# Side-chain swaps in a minibinder against a DUF1871 protein

The target is a DUF1871 domain-containing protein from Bacillales.

Target sequence: MVNKFLKDNYKKTFTIVEEIINQWDPLDLLAIDCPCDEYEFEIRQVAAAALRIDNAEELVREITEILYKAFDEDFKKSKDCLEIANKITNRLIS

Starting minibinder, the first parent sequence: SKQAALDTIAQARRALAIGGPQADDNFMFLVQLLQMMLKEMGPSEEADDQAKAYLREINDLMKNPTPANRARIDELLTRLEAIVRAQ

Backbone model:
């Protein structure tokens, strides 16, 4: 049996993360009409971290690492990853 | 915990076998719970990287869950189970 409360909370978190990451569009994929689920795996990784980590500073560090490994290693945009991680964390705790 | 992750894998296999939009949605949520549980176990960097690769492939295959892709996903769950048991 799937816990409906936990599933609903996860979906809410997923939606917030999805909005921010798709708007950020770090690889310019959505801007050129690639499918809207191009970042879905990375969104899932961030949402999973948010379910696990209660501490805001720790969550920012974990999200930054996730985004850096996914996107910034190839593009040297580590500052953007931290800024996005802060934005995500602030939305989740507000 | 290790047992909770193994139970989650078993539930994910059952959802995958049922199929259809509701069961597939439940499957993806169970995979997210598994990812969370595995991270909480504190795996080595190597084990974490391997689990992430399997989870990425599961995510990609679920975009078009043909019978062949479902069979591959079941194999990937077996590989994730092995990582969990090694923790």
């Amino acid at each position: 049996m799937v816990n409906k409360f936990l599933k609903d909370n996860y979906k809410k978190t997923f939606t917030i993360v999805e909005e921010i990451i798709n708007q950020w569009d770090p690889l310019d994929l959505l801007a050129i009409d690639c499918p809207c689920d191009e970042y879905e795996f990375e969104i899932r990784q961030v949402a999973a971290a948010a379910l696990r980590i209660d501490n805001a500073e720790e969550l920012v560090r974990e999200i930054t690492e996730i985004l850096y490994k996914a996107f910034d290693e190839d593009f040297k945009k580590s500052k953007d990853c931290l800024e996005i991680a802060n934005k995500i964390t602030n939305r989740l705790i507000s | 915990s290790k047992q909770a992750a193994l139970d989650t894998i078993a539930q994910a296999r059952r959802a995958l076998a049922i199929g259809g939009p509701q069961a597939d949605d439940n499957f993806m949520f169970l995979v997210q719970l598994l990812q969370m549980m595995l991270k909480e176990m504190g795996p080595s960097e190597e084990a974490d990287d391997q689990a992430k690769a399997y989870l990425r492939e599961i995510n990609d295959l679920m975009k078009n869950p043909t019978p062949a892709n479902r069979a591959r996903i079941d194999e990937l769950l077996t590989r994730l189970e092995a990582i969990v048991r090694a923790q």

All structures and binding changes here are computed predictions, unconfirmed by measurement.

Variant 1. Q32K replaces a glutamine on the binder's second helix that hydrogen-bonds to target Tyr10 and the backbone of target Arg44, and rests against both residues. Put simply, the binder is predicted to stick about as tightly as before. However, it settles into a different pose, with the lysine touching target Leu29 and forming a salt bridge with target Glu38. The tie therefore says little about how lysine suits the original site, and the parent sequence stays unchanged.

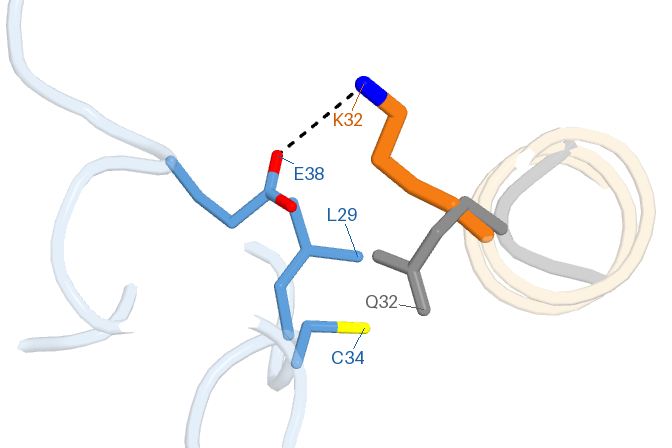
Q32K with the old binder overlaid on the new pose, showing the old side chain in gray, the new one in orange and target Leu29, Cys34 and Glu38 in blue. In every panel, a dashed line is a polar contact in that particular model; some don't hold up in repeat predictions, and the text doesn't count them.

Variant 2. M36D puts aspartate in place of a second-helix methionine that lies against target Leu51 and Arg52. Introduce this swap and what you get is a decline in predicted binding. No reliable pose emerges. A short, charged side chain probably cannot replace methionine's nonpolar contact with the leucine, even with an arginine nearby. The binder keeps Met36.

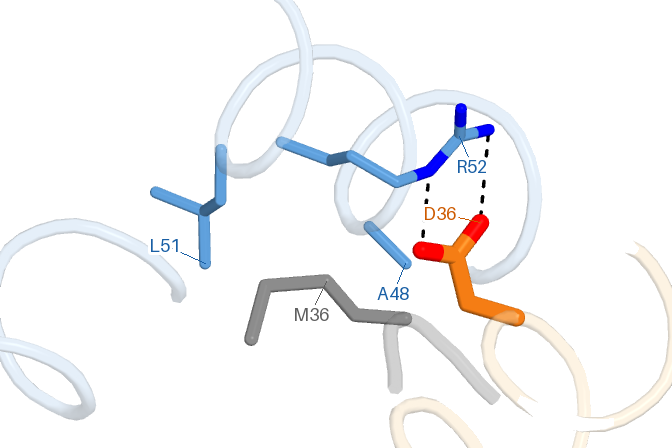
M36D, shown with target Ala48, Leu51 and Arg52.

Variant 3. F29Y, E45D, R56K and K63R arrive together. On the binder's second helix, Phe29 contacts target Val2, Leu6, Lys7 and Tyr10. On its third, Glu45 has no steady partner, Arg56 touches target Phe41 and pairs with target Glu42, and Lys63 meets target Asp37. Predicted affinity following these swaps turns out far lower, and none is kept. The binder cannot be placed with confidence, so the cause is unresolved, although every swap looks conservative on paper.

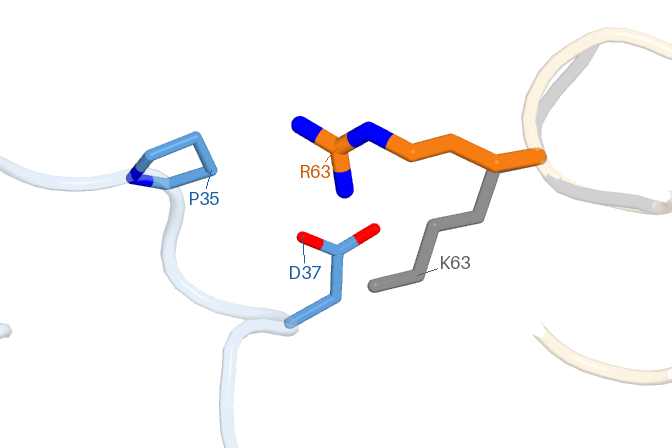
K63R with the variant overlaid on the earlier design's pose, beside target Pro35 and Asp37.

Variant 4. Q32D changes the binder glutamine that hydrogen-bonds to target Tyr10 and the backbone of target Arg44. When it is introduced into the parent sequence, predicted binding improves greatly. Aspartate still touches both residues and keeps the hydrogen bond to the tyrosine, but now forms a salt bridge with the arginine. Adding a complementary charge while preserving the neighboring bond is the likely source of the gain. This variant becomes the parent sequence.

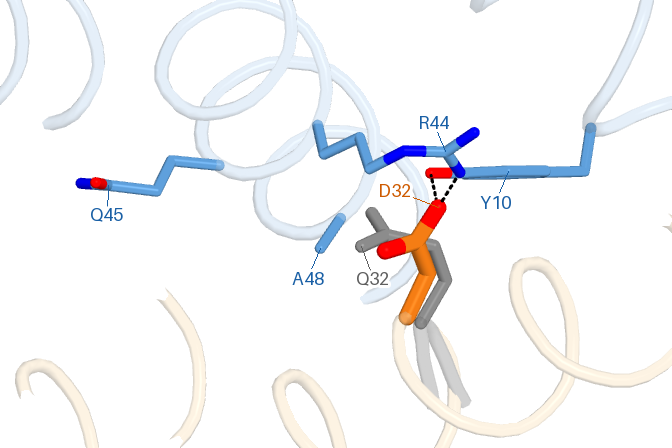
Q32D, shown with target Tyr10, Arg44, Gln45 and Ala48.

Variant 5. L55F enlarges a leucine on the binder's third helix that leans on target Phe41. With the parent sequence as the baseline, the swap lowers predicted affinity. The new ring still meets Phe41, but binder Gln35 loses its contact with target Gln45. The extra bulk may disturb nearby packing by more than an aromatic pairing can repay, and the leucine stays.

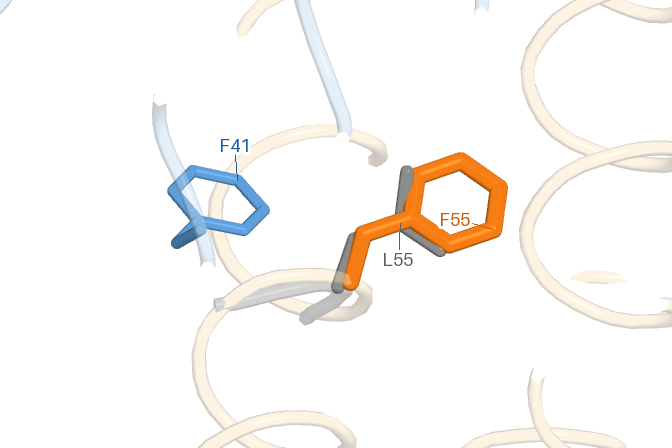
L55F, shown with target Phe41.

Variant 6. N59A trims a third-helix asparagine that touches target Phe41 and hydrogen-bonds to target Arg44. Benchmarked against the parent sequence, this variant ranks lower for predicted binding. Alanine makes no lasting contact, and binder Lys52 and Leu55 also come away from target Phe41, although binder Lys63 gains a salt bridge with target Asp37. The asparagine, which is retained, seems to help seat this helix on the target.

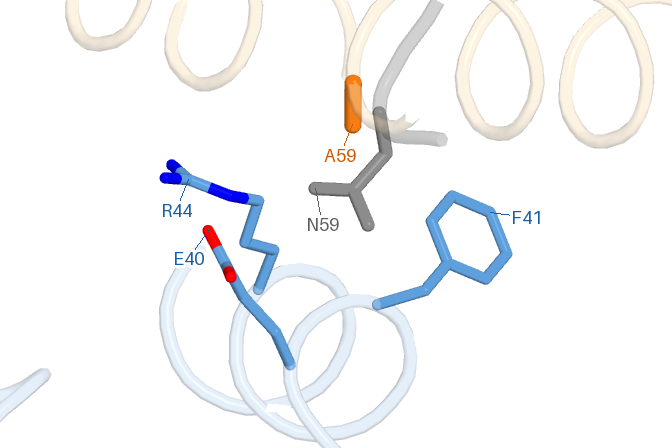
N59A, shown with target Glu40, Phe41 and Arg44.

Variant 7. M28Y puts tyrosine in place of a second-helix methionine that lies along target Arg44. Put simply, the swap is predicted to make the binder stick far less tightly. Tyrosine still touches the arginine, while binder Lys52 loses contact with target Phe41. A rigid ring may fit less well than a flexible chain, but these modest contact changes do not explain so large a drop. The swap is discarded.

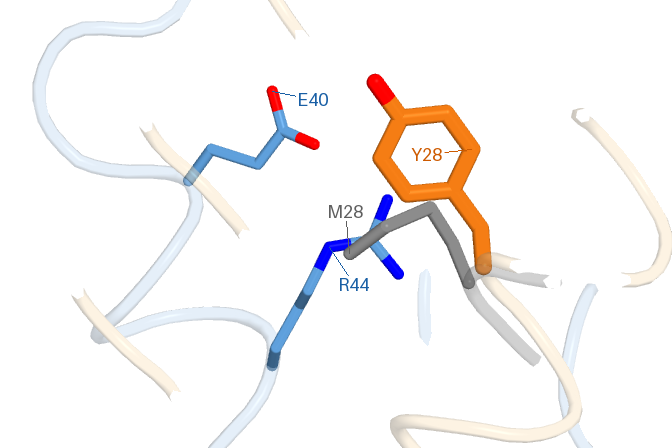
M28Y, shown with target Glu40 and Arg44.

Variant 8. N26D places a negative charge on the binder's second helix, where asparagine hydrogen-bonds to target Lys7. Introduce it and what you get is an improvement in predicted binding. Aspartate forms a salt bridge with that lysine and also rests against target Val2. Because the two side chains have nearly the same shape, the added charge is the likeliest explanation. N26D joins Q32D in the parent sequence.

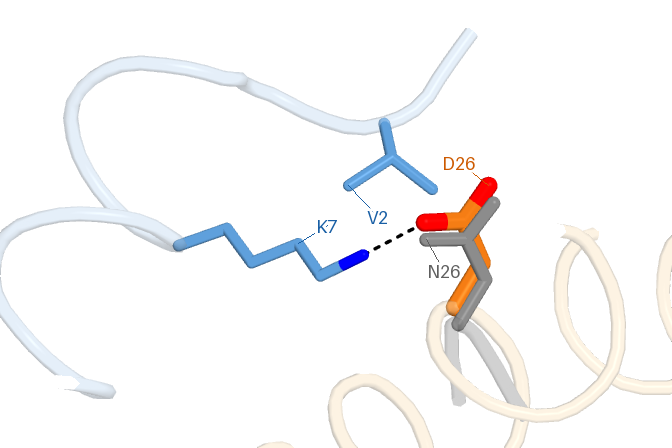
N26D, shown with target Val2 and Lys7.

Variant 9. D32N, K39S, E40D and R56A alter four charged binder residues. Asp32 engages target Tyr10 and Arg44, Lys39 and Glu40 both lean on target Arg52, and Arg56 contacts target Phe41 and Glu42. Computed affinity following these swaps turns out far lower. There is no dependable pose to inspect. Removing the charges behind two salt bridges plausibly contributes, but the effects cannot be separated, and the whole set is dropped.

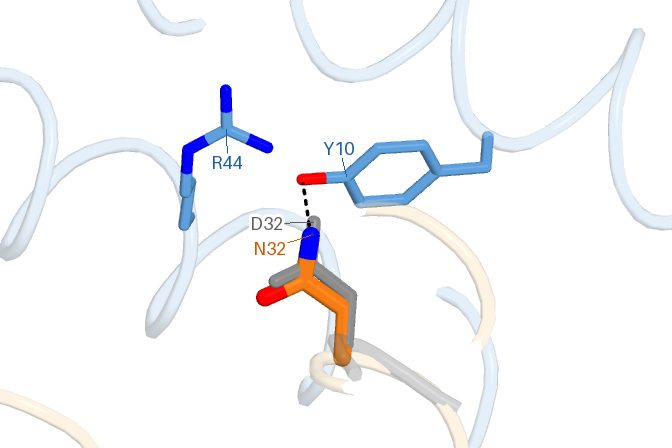
D32N, shown with target Tyr10 and Arg44.

Variant 10. D25P substitutes proline for a second-helix aspartate that forms salt bridges with target Lys7 and Lys11. When it enters the parent sequence, predicted binding declines sharply. Proline has no stable partner, and binder Asp26 and Leu30 both lose touch with target Val2. The lost charge pairs probably matter, and proline, which lacks a backbone amide hydrogen, may also distort the helix. It is not carried forward.

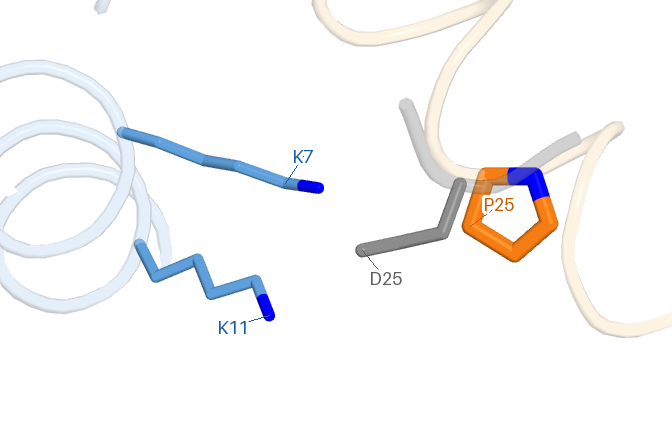
D25P, shown with target Lys7 and Lys11.

Variant 11. L30F, D32F, M36L and K63R are combined. Beforehand, binder Leu30 touches target Val2, binder Asp32 bonds to target Tyr10 and Arg44, binder Met36 lies against target Leu51 and Arg52, and binder Lys63 grazes target Asp37. With the parent sequence as the baseline, the set greatly lowers predicted affinity and is rejected. Binder Phe32 reaches target Tyr10, Ala47, Ala48 and Leu51 but gives up the hydrogen bond and salt bridge. Binder Phe30 finds no steady contact, binder Leu36 only brushes target Ala48, and further contacts with target Val2 and Phe41 disappear. Binder Arg63 gains a hydrogen bond to the backbone of target Asp37 and a salt bridge with target Glu38, apparently too little to offset the losses.

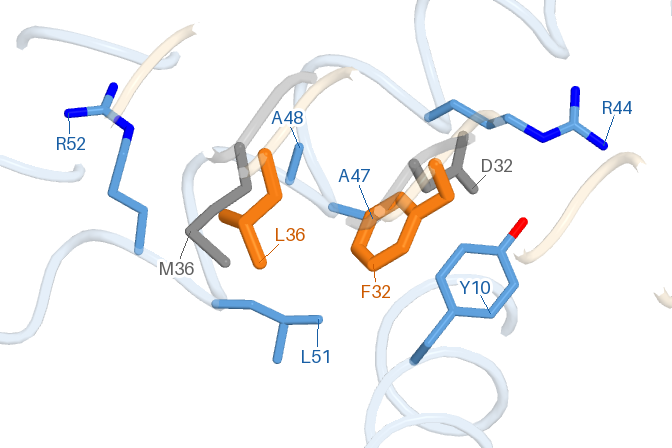
D32F and M36L, shown with target Tyr10, Arg44, Ala47, Ala48, Leu51 and Arg52.

Variant 12. F29A removes the binder ring that sits among target Val2, Leu6, Lys7 and Tyr10. Benchmarked against the parent sequence, this variant ranks far lower for predicted binding. Its placement on the target becomes uncertain. A methyl group presumably leaves most of this patch uncovered, which suggests that the phenylalanine is an anchor. It stays in place.

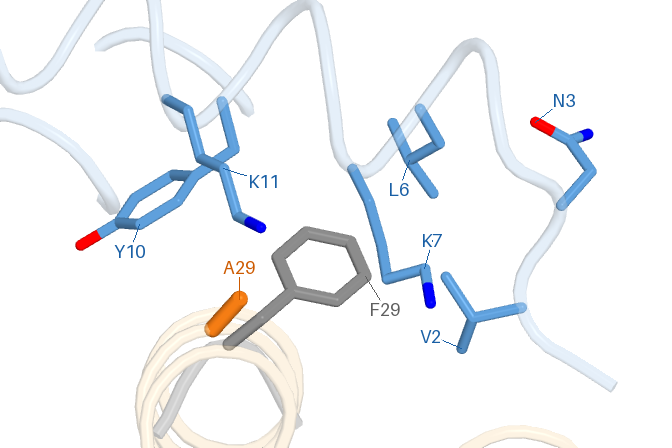
F29A, shown with target Val2, Leu6, Lys7 and Tyr10 and their neighbors.

Variant 13. Q35M, M36Q, Q50E and N59A span two binder helices. On the second, Gln35 touches target Gln45 and Ala48, and Met36 meets target Leu51 and Arg52. On the third, Gln50 has no regular partner, and Asn59 engages target Phe41 and Arg44. Put simply, the binder is expected to stick less tightly. Its Met35 and Glu50 make no steady contact, and its Ala59 only skims target Phe41. Binder Gln36 shifts to target Ala48 and Ala49 and hydrogen-bonds to target Arg52. Binder Lys39 leaves that arginine to pair with target Glu62, while binder Lys63 pairs with target Asp37. N59A was unfavorable alone and may explain part of the decline. None of the four is kept.

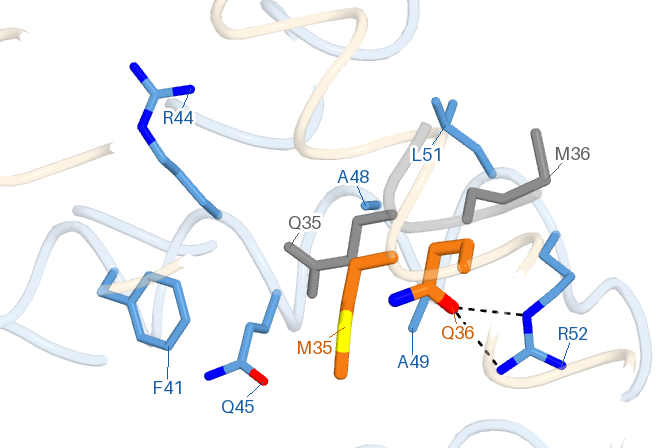
M36Q and Q35M, shown with target residues including Gln45, Ala48, Ala49, Leu51 and Arg52.

Variant 14. R56A, now on its own, shortens the third-helix arginine that rests on target Phe41 and forms a salt bridge with target Glu42. Predicted affinity following the swap turns out lower. Alanine still touches Phe41, and binder Lys63 settles against target Asp37, but the salt bridge is gone. That missing charge pair is the probable cost, and the arginine remains.

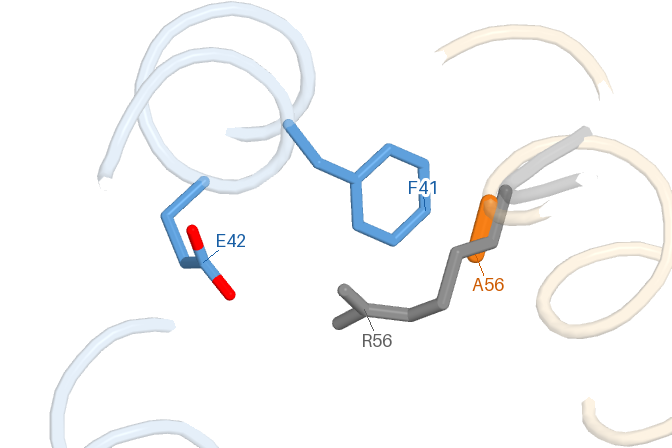
R56A, shown with target Phe41 and Glu42.

Variant 15. F29E puts glutamate where the binder's phenylalanine contacts target Val2, Leu6, Lys7 and Tyr10. When it is introduced into the parent sequence, modelled binding declines steeply, and no trustworthy pose results. Although target Lys7 pairs with acids at binder positions 25 and 26, an acid here would probably have to shed water against a largely nonpolar surface. The swap is set aside.

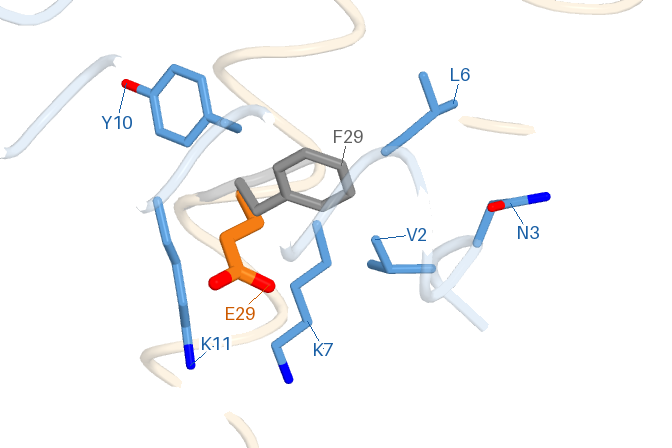
F29E, shown with target Val2, Asn3, Leu6, Lys7, Tyr10 and Lys11.

Variant 16. F29I exchanges the same ring, with its four target partners, for a smaller, branched hydrophobic side chain. With the parent sequence as the baseline, it lowers predicted affinity by a wide margin. Isoleucine reaches target Val2, Lys7 and Tyr10 but misses Leu6. Binder Leu33, Met36 and Lys39 also lose target Leu6, Leu51 and Arg52, respectively, while new contacts form with target Met1, Gln45 and Ala48. The patch appears to need phenylalanine's size and shape as well as its nonpolar character, and the parent sequence stands.

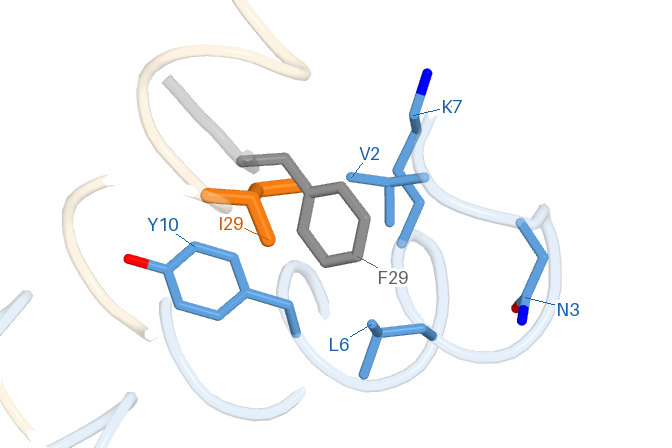
F29I, shown with target Val2, Asn3, Leu6, Lys7 and Tyr10.

Variant 17. D25E, Q35M, K52T and N64D are made together. In the binder, Asp25 pairs with target Lys7 and Lys11, Gln35 touches target Gln45 and Ala48, third-helix Lys52 rests on target Phe41, and Asn64 sits in a loop with no steady target contact. Benchmarked against the parent sequence, this variant ranks higher for predicted binding, and all four swaps are kept. Binder Glu25 preserves both salt bridges and also lies against target Lys7, while binder Met35 adds target Phe41 to that position's contacts. Binder Thr52 still meets that ring, binder Asp64 remains unengaged, and binder Lys63 gains a hydrogen bond to the backbone of target Asp37. The added packing may help, but no single swap can take the credit, and Q35M made no steady contact in variant 13.

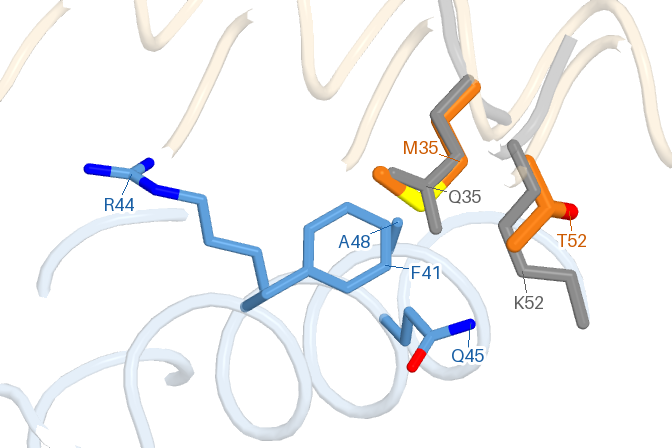
Q35M and K52T, shown with target Phe41, Arg44, Gln45 and Ala48.

The best design overall is variant 17, which carries D25E, N26D, Q32D, Q35M, K52T and N64D. Its predicted binding ranks far above that of the starting sequence, and its interface is modelled with confidence.

Final sequence: SKQAALDTIAQARRALAIGGPQADEDFMFLVDLLMMMLKEMGPSEEADDQATAYLREINDLMKDPTPANRARIDELLTRLEAIVRAQ

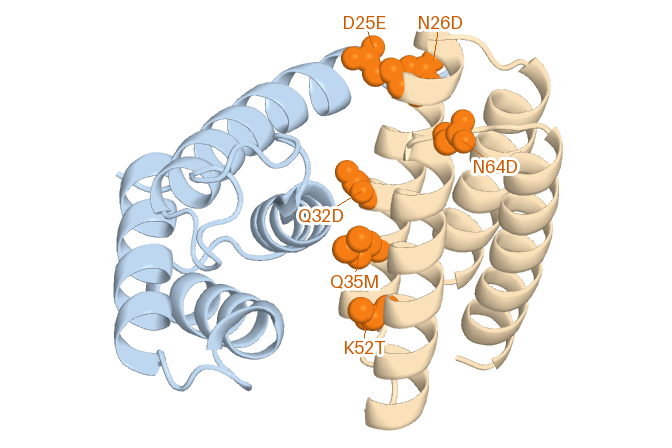
The whole final complex, with the target in pale blue, the binder in pale orange and the side chains that differ from the start as orange spheres.

Against this target, the predictions favor a second helix that combines nonpolar packing with well-placed acids. Binder position 29 prefers phenylalanine against target Val2, Leu6, Lys7 and Tyr10, with binder Leu30 and Leu33 alongside. Methionine suits binder position 28, against target Arg44, and position 36, against target Leu51 and Arg52. Acids at binder positions 25 and 26 pair with target Lys7, the first also reaching target Lys11. Aspartate at position 32, which engages target Tyr10 and Arg44, gives the largest predicted gain from a single swap.

On the third helix, the predictions favor gathering around target Phe41, with binder Leu55 for packing, binder Arg56 for a salt bridge to target Glu42 and binder Asn59 for a hydrogen bond to target Arg44. Binder Met35 and Thr52 join this cluster, although they are supported only as part of a combination. In the binder, the predictions argue against alanine, glutamate or isoleucine at 29, aspartate at 36, proline at 25, tyrosine at 28, phenylalanine at 55 and alanine at 56 or 59. Added charge appears to pay where a polar side chain already faces an oppositely charged partner, and to cost where it replaces nonpolar packing.